# Nanobody contacts on the RNase III domain of Spiroplasma citri ribonuclease 3

One helical tyrosine of the target, the RNase III domain of Spiroplasma citri ribonuclease 3, touched all three CDR loops of the starting nanobody. Every structure and binding outcome described here came from prediction, and none from measurement.

Target sequence: LKAFFKQYHVFIKERQYYLEALTHNSYANEHNLSYTYQRMEFLGDAILAKEISLYLFLSFPDKNEGEITNLRSKIVREGTLAELVRRMNWAPFLLLGKGEIKTKGYEKNRILADIYESMIAALYLDLG

Starting nanobody: QVQLVESGGGLVQAGGSLRLSCAASGSVNSILITGWYRQAPGKQRELVAVIFFNGKIAYADSVEGRSTISSDNAKNTVYLQLSSLKPEDTAVYYCNAQTSFFARLSEAGRYWGQGTQVTVSS

Here is the predicted structure of the unmutated complex.
């Protein structure tokens, strides 16, 4: 965890957002935490959808609504977001409970995709 | 930081083909979108094609069917194959990379190459 914040410390203002965004339910349950990444994921999903929609709207003014909706759906797929997290090497900073670690939660596409969205929310709340 | 270098432009006769290259260096794993744009004399810069980090491709309607965007991830290079070229395709072609989906965060996370001239003679 400290290594992750060192990696971003130049740009990070409020570390708690990132701790929350990296906290899986299994870890929170084991440590009796009142937060998980789920609420951050909810917010991050909306932020990501809005930014991709704005990009497509501006970049392809001649495409109709159906075409840009189809493009957006192919960009924000679970596997795609998980690949982004792997490329950014965020997975080692996940806070997972012991059982989830044993089942290699840090390799599960669903968890990694959730983390991408929650980290987007953390960055948004911290940096705007 | 991302640096982009375009190449492959030149003079070509109408009906001909060219393959443009955009080589990326620096923080290349952070690139989310690579695009080709062009700007003809006296006109505004226009999008030609984009390729997303997951391989999804989208073309501007004006060039659909006459261009192909592709990538070679091992070389960190994105290609634009232009075919059936017409004099109106004469323009400077620019490569662009974005490391963010946040369009309104403006120039942060957007990188441009220097451009490569394509001239199509009749």
């Amino acid at each position: 965890l400290k290594a992750f914040f060192k990696q971003y410390h130049v740009f990070i203002k409020e570390r708690q957002y990132y701790l929350e965004a990296l906290t899986h339910n299994s870890y929170a349950n084991e440590h009796n935490l009142s937060y998980t990444y789920q609420r951050m994921e909810f917010l991050g999903d909306a932020i990501l959808a809005k930014e991709i929609s704005l990009y497509l709207f501006l970049s392809f003014p001649d495409k109709n609504e159906g075409e840009i909706t189809n493009l957006r759906s192919k960009i924000v797929r679970e596997g795609t977001l998980a690949e982004l997290v792997r490329r950014m090497n965020w997975a080692p900073f996940l806070l997972l409970g012991k059982g989830e670690i044993k089942t290699k939660g840090y390799e599960k596409n669903r968890i990694l995709a959730d983390i991408y969205e929650s980290m987007i929310a953390a960055l948004y709340l911290d940096l705007g | 930081q991302v640096q982009l270098v375009e190449s492959g432009g030149g003079l070509v006769q109408a009906g001909g083909s060219l393959r443009l290259s955009c080589a990326a260096s620096g923080s290349v794993n952070s690139i989310l979108i690579t695009g080709w744009y062009r700007q003809a004399p006296g006109k505004q810069r226009e999008l030609v094609a984009v390729i997303f980090f997951n391989g999804k491709i989208a073309y501007a309607d004006s060039v659909e069917g006459r261009s192909t965007i592709s990538s070679d991830n091992a070389k960190n290079t994105v290609y634009l194959q232009l075919s059936s070229l017409k004099p109106e395709d004469t323009a400077v072609y620019y490569c662009n990379a974005q490391t963010s989906f946040f369009a309104r965060l403006s120039e942060a996370g957007r990188y441009w190459g220097q451009g490569t001239q394509v001239t199509v003679s009749s």

Numbering runs sequentially along each chain, without an antibody scheme. All mutations were in the binder, each made on the parent sequence, meaning the best design at that point.

## The CDR3 flank

The p.Leu105Lys mutation replaced a leucine that only grazed target Gly128. The model said it left the interface about as strong as before. Lys105 found no lasting contact, suggesting that the position contributed little in this pose. The parent sequence was kept.

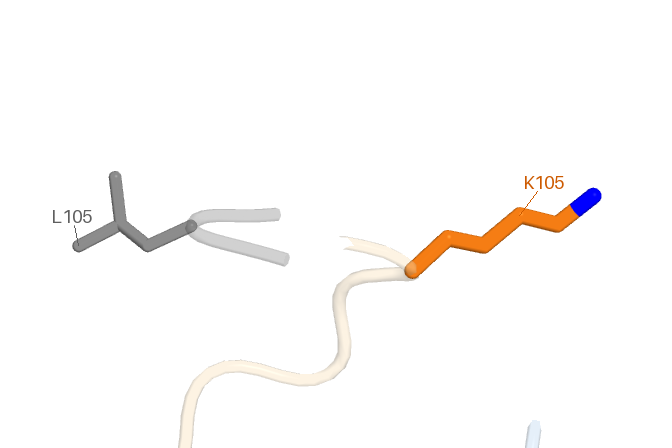
The p.Leu105Lys site, with the old side chain gray and the new one orange; target residues, blue elsewhere, were too distant to draw. Throughout, dashed lines are the polar contacts of just the one model drawn; the text counts only contacts that most of the models share.

Next, p.Arg104Asp reversed a positive charge lying near target Lys50. For this variant, predicted association was disfavored relative to the parent sequence. No reliable pose emerged to explain why removing an apparent repulsion hurt.

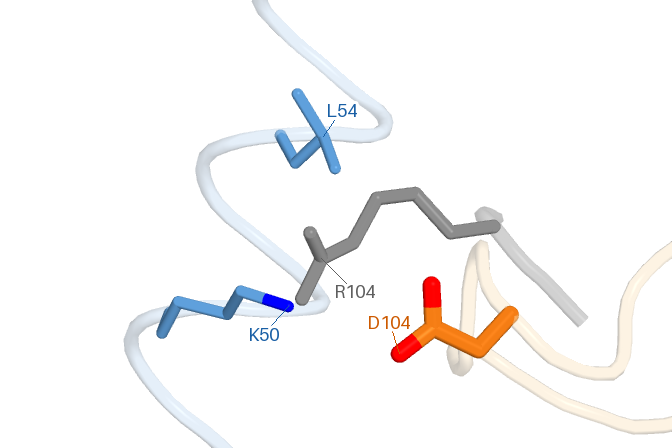
The p.Arg104Asp site with target Lys50 and Leu54.

## The CDR2 face

One variant combined p.Val50Tyr, p.Phe52Met and p.Phe53Leu. On the target, the original residues had touched Phe60, Tyr55/Ile75 and Thr80/Leu84, respectively. The computed result was a loss in affinity. The binder could not be placed confidently, and no single mutation could be blamed.

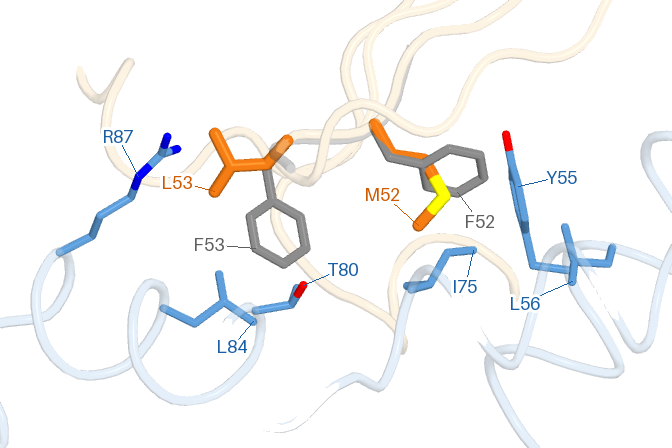
Mutations p.Phe52Met and p.Phe53Leu near target Tyr55, Ile75, Thr80 and Leu84.

In p.Asn54His, the original amide had hydrogen-bonded to target Thr80 and the Lys74 backbone. Once the mutation was made, the modelled interaction was undermined. The pose became uncertain, perhaps because the bulkier ring could not reproduce those bonds.

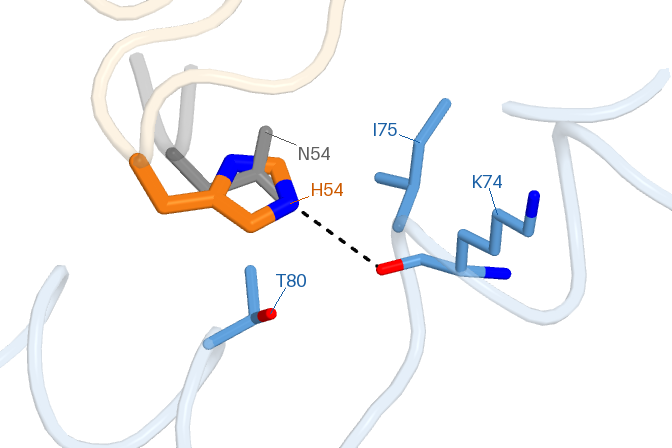
The p.Asn54His site with target Lys74, Ile75 and Thr80.

## The loops against the target helices

CDR3 mutation p.Ser100Met replaced a serine with no stable target partner. Engineered into the parent sequence, it tightened predicted binding and was carried forward. Met100 reached target Leu48, Glu51 and Tyr116, probably burying surface that serine was too short to cover. The pose shifted, bringing CDR1 against target Tyr8 and Arg87, while binder Phe101 and Phe102 left target Ile52 and Ile120, respectively.

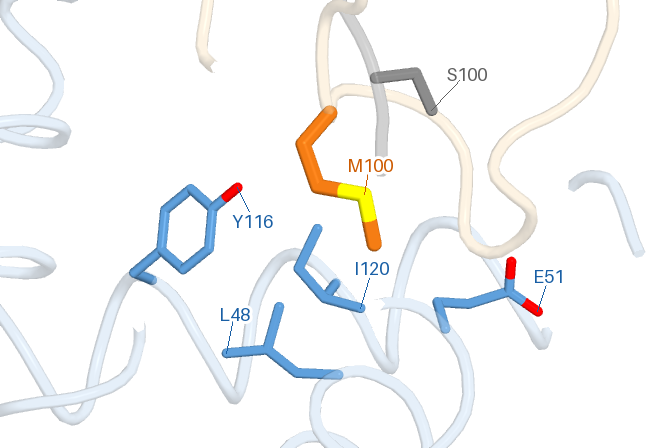
The p.Ser100Met site with target Leu48, Glu51, Tyr116 and Ile120.

Mutations p.Ile33Leu, p.Val50Ile and p.Arg104Glu changed residues resting on target Tyr55, Phe60 and Glu51, respectively. The model said they weakened the interface. The first two kept their partners. Glu104 formed a salt bridge with target Lys50 but sat beside Glu51, where repulsion may have offset the gain. Binder Asn54 also lost its bond to the target backbone.

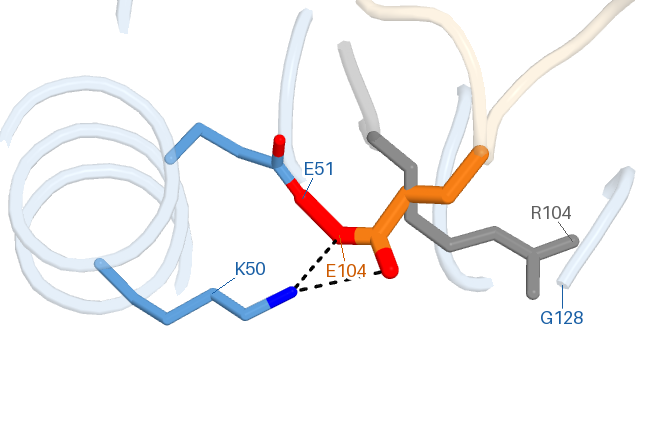
The p.Arg104Glu site with target Lys50, Glu51 and Gly128.

In CDR2, p.Phe52Tyr added a hydroxyl to the ring lying against target Ile75. For this binder, predicted association was strongly disfavored relative to the parent sequence. No dependable pose was found; the largely nonpolar surroundings may have offered the hydroxyl neither room nor a partner.

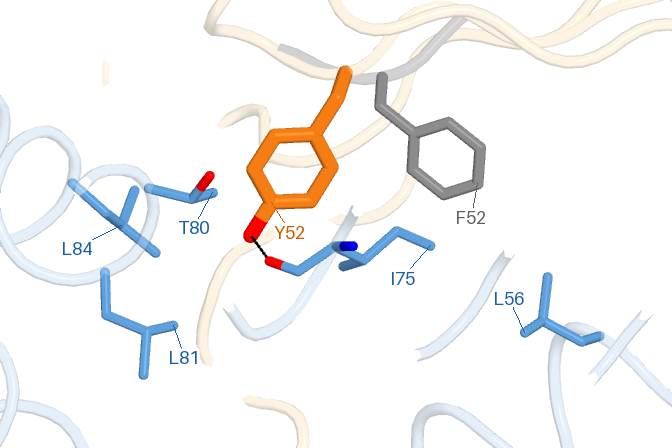
The p.Phe52Tyr site with target Leu56, Ile75, Leu81 and Leu84.

The p.Leu105Ile mutation altered a residue that now touched target Glu51 and Tyr55, its backbone hydrogen-bonded to Glu51. The variant showed essentially no change in computed affinity and was not retained. Ile105 kept those contacts and added target Ile52, consistent with a conservative exchange.

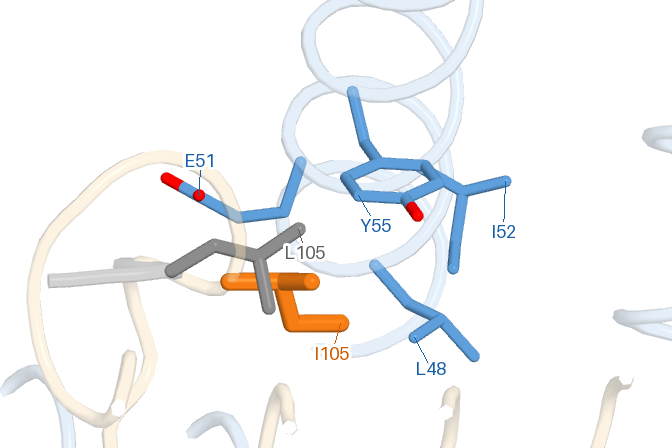
The p.Leu105Ile site with target Leu48, Glu51, Ile52 and Tyr55.

Mutations p.Asn29Asp, p.Ser30Glu and p.Ala103Ile replaced residues contacting target Arg87, Tyr8 and Tyr124, respectively. Once they were made, the predicted interaction was roughly preserved, and the parent sequence stood. Glu30 still met target Tyr8, but Asp29 and Ile103 only brushed the surface, and binder Leu105 lost its hydrogen bond. The added charge and bulk apparently found little to engage.

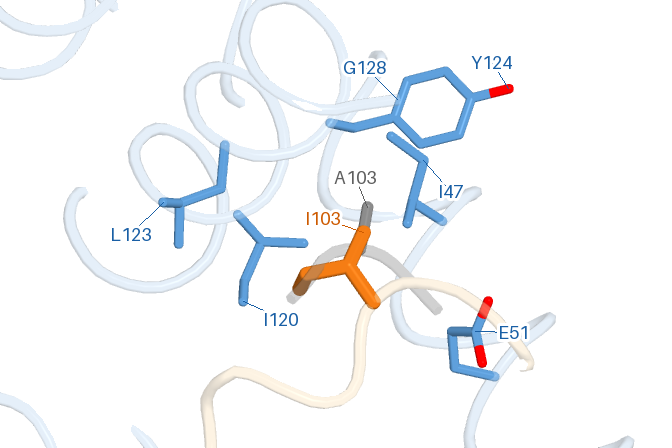
The p.Ala103Ile site with target Ile47, Glu51, Ile120, Leu123 and Tyr124.

## CDR2 and the CDR3 tip

Another variant combined p.Phe52Arg, p.Asn54Ser and p.Ala58Ser. The phenylalanine had touched target Ile75, the asparagine had bonded to Lys74 and Thr80, and the alanine had met Phe60 and Leu71. Engineered into the parent sequence, these mutations greatly loosened predicted binding. The pose was unresolved, plausibly because polar groups now faced a hydrophobic surface and the bonding amide was gone.

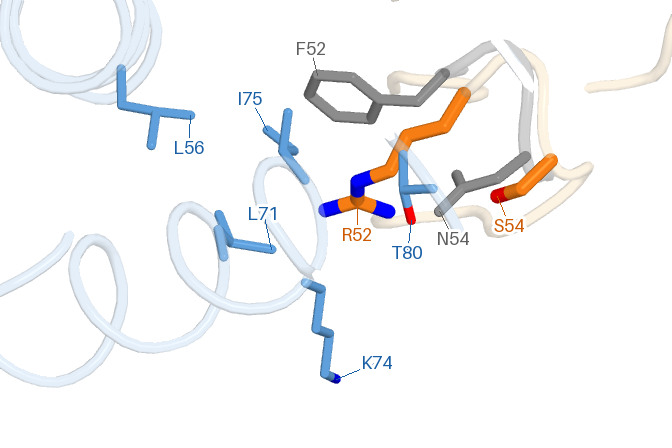
Mutations p.Phe52Arg and p.Asn54Ser near target Leu71, Lys74, Ile75 and Thr80.

Mutations p.Phe53Val, p.Lys56Leu and p.Arg104Val came together. Phe53 had contacted target Glu83, Leu84 and Arg87, Lys56 had lain against the like-charged target Lys74, and Arg104 had touched target Glu51. The model said they greatly strengthened the interface, and all three entered the parent sequence. Val53 kept target Leu84 and Arg87, Leu56 stayed on Lys74, and Val104 settled on Ile120, Leu123 and Tyr124. Relieved repulsion and new hydrophobic packing were likely contributors, though no mutation was tested alone.

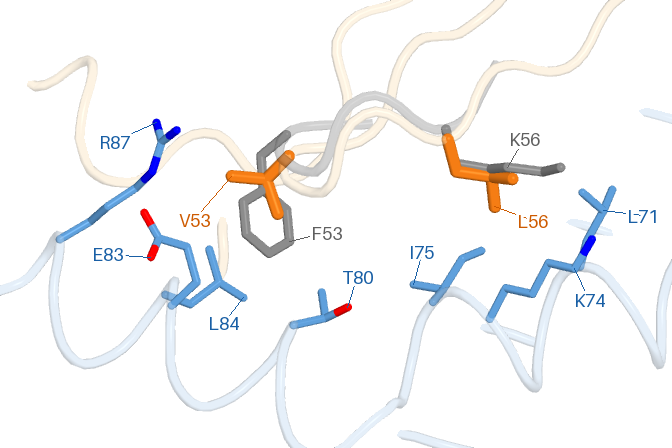
Mutations p.Phe53Val and p.Lys56Leu near target Lys74, Glu83, Leu84 and Arg87.

Three phenylalanines changed in p.Phe52Trp, p.Phe101Lys and p.Phe102Leu. Phe52 had touched target Ile75, Phe101 had nestled among target Phe5, Tyr8, Val10, Met88 and Leu123, and Phe102 had met target Glu51 and Ile52. Predicted association was disfavored relative to the parent sequence. Trp52 gained contacts and Leu102 moved to target Leu127, but Lys101 merely skimmed Tyr8. Vacating that hydrophobic pocket was a plausible cost.

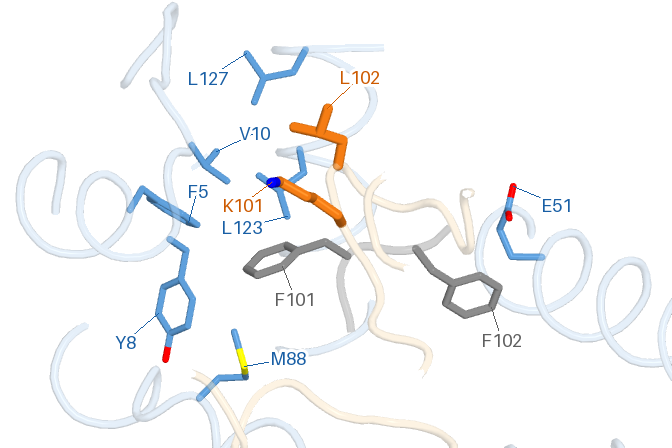
Mutations p.Phe101Lys and p.Phe102Leu near target Phe5, Tyr8, Met88, Leu123 and Leu127.

Mutations p.Met100Arg, p.Phe102Arg and p.Ala103Arg all fell in CDR3. Met100 had by now lodged against target Met88, Trp90 and Tyr116, Phe102 against Glu51 and Ile52, and Ala103 against Glu51. The variant showed a large loss in computed affinity. Arg100 held no contact, the other arginines hardly reached target Glu51, and binder Phe101 lost much of its pocket as the pose shifted. Clustered charges probably suited this mostly nonpolar surface poorly.

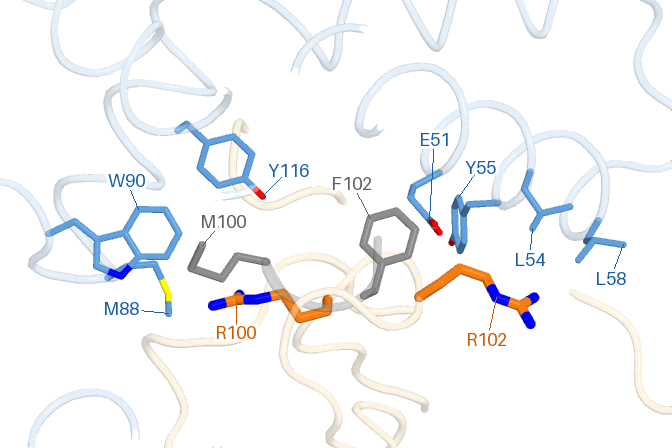
Mutations p.Met100Arg and p.Phe102Arg near target Glu51, Met88, Trp90 and Tyr116.

On its own, p.Phe52Met replaced the ring against target Ile75 with a flexible thioether chain. Engineered into the parent sequence, it tightened predicted binding and was kept. Met52 still touched Ile75, so its contacts alone did not explain the gain, though a pliable nonpolar chain may have fitted better. Elsewhere, binder Asn29 gained a hydrogen bond to the target Arg87 backbone, while Asn54 and Met100 each lost one. The same mutation had fared differently with two companions on an earlier parent sequence, a reason not to judge a mutation by its group.

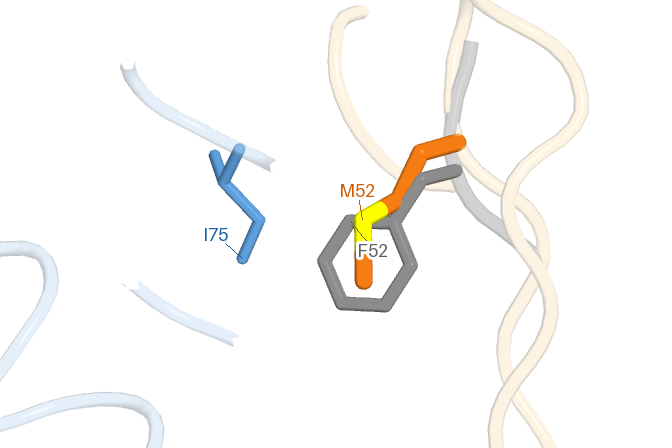
The p.Phe52Met site with target Ile75.

Mutations p.Ser30Arg, p.Leu56Lys and p.Phe101Leu spanned all three loops. Ser30 had touched target Tyr8 and Met88, Leu56 had touched Lys74, and Phe101 had filled the pocket around Tyr8. Once they were made, the modelled interaction was severely undermined. The binder adopted a different pose, with Arg30 bonded to the target Gly128 backbone, Lys56 on target Phe11 and Lys13, and Leu101 on target Glu51, Ile120, Leu123 and Tyr124. Added charge and the lost aromatic anchor may both have contributed.

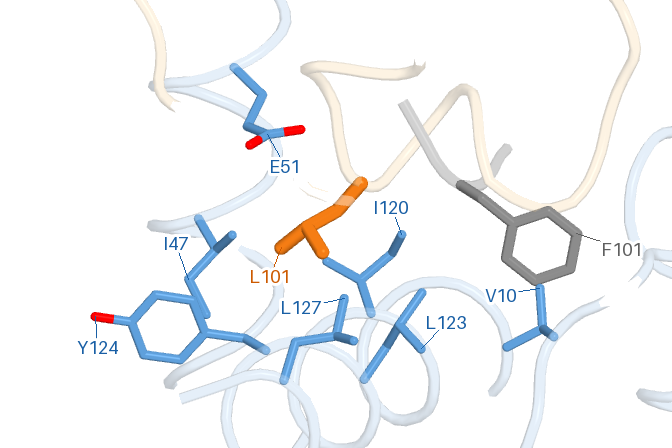
The p.Phe101Leu site with target Glu51, Ile120, Leu123 and Tyr124.

## The whole interface

The best design carried p.Phe52Met, p.Phe53Val, p.Lys56Leu, p.Ser100Met and p.Arg104Val. It was predicted to bind far better than the starting nanobody, with a confidently modelled interface.

Final nanobody: QVQLVESGGGLVQAGGSLRLSCAASGSVNSILITGWYRQAPGKQRELVAVIMVNGLIAYADSVEGRSTISSDNAKNTVYLQLSSLKPEDTAVYYCNAQTMFFAVLSEAGRYWGQGTQVTVSS

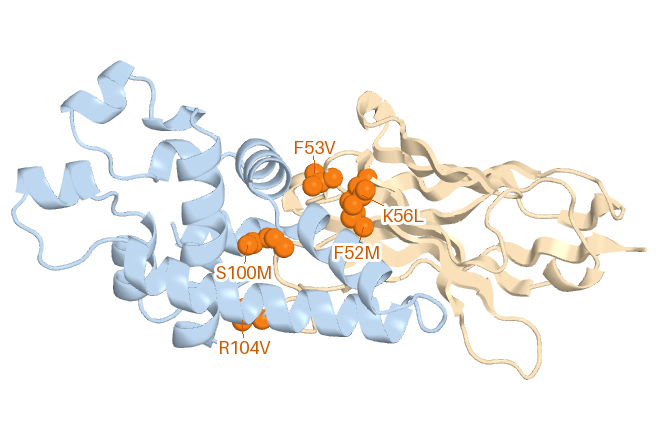
The final complex, with the target pale blue, the binder pale orange and the mutated side chains as orange spheres.

The predictions favored a hydrophobic CDR3: Met100 against target Met88, Trp90 and Tyr116, aromatic Phe101 in the pocket around target Tyr8, and Val104 on target Leu123 and Tyr124. In CDR2 they favored flexible, nonpolar Met52 on target Ile75, the Asn54 amide bonded to target Thr80, and aliphatic residues at 53 and 56, which were supported only jointly with Val104. Binder Ile33 and Gln98 covered the helical tyrosine, target Tyr55.

The predictions disfavored tyrosine at binder position 52, histidine at 54, variants with an acid at 104, and combinations placing positive charge at 52 or 100–103. Overall, they rewarded nonpolar packing more than charges placed opposite the target's own.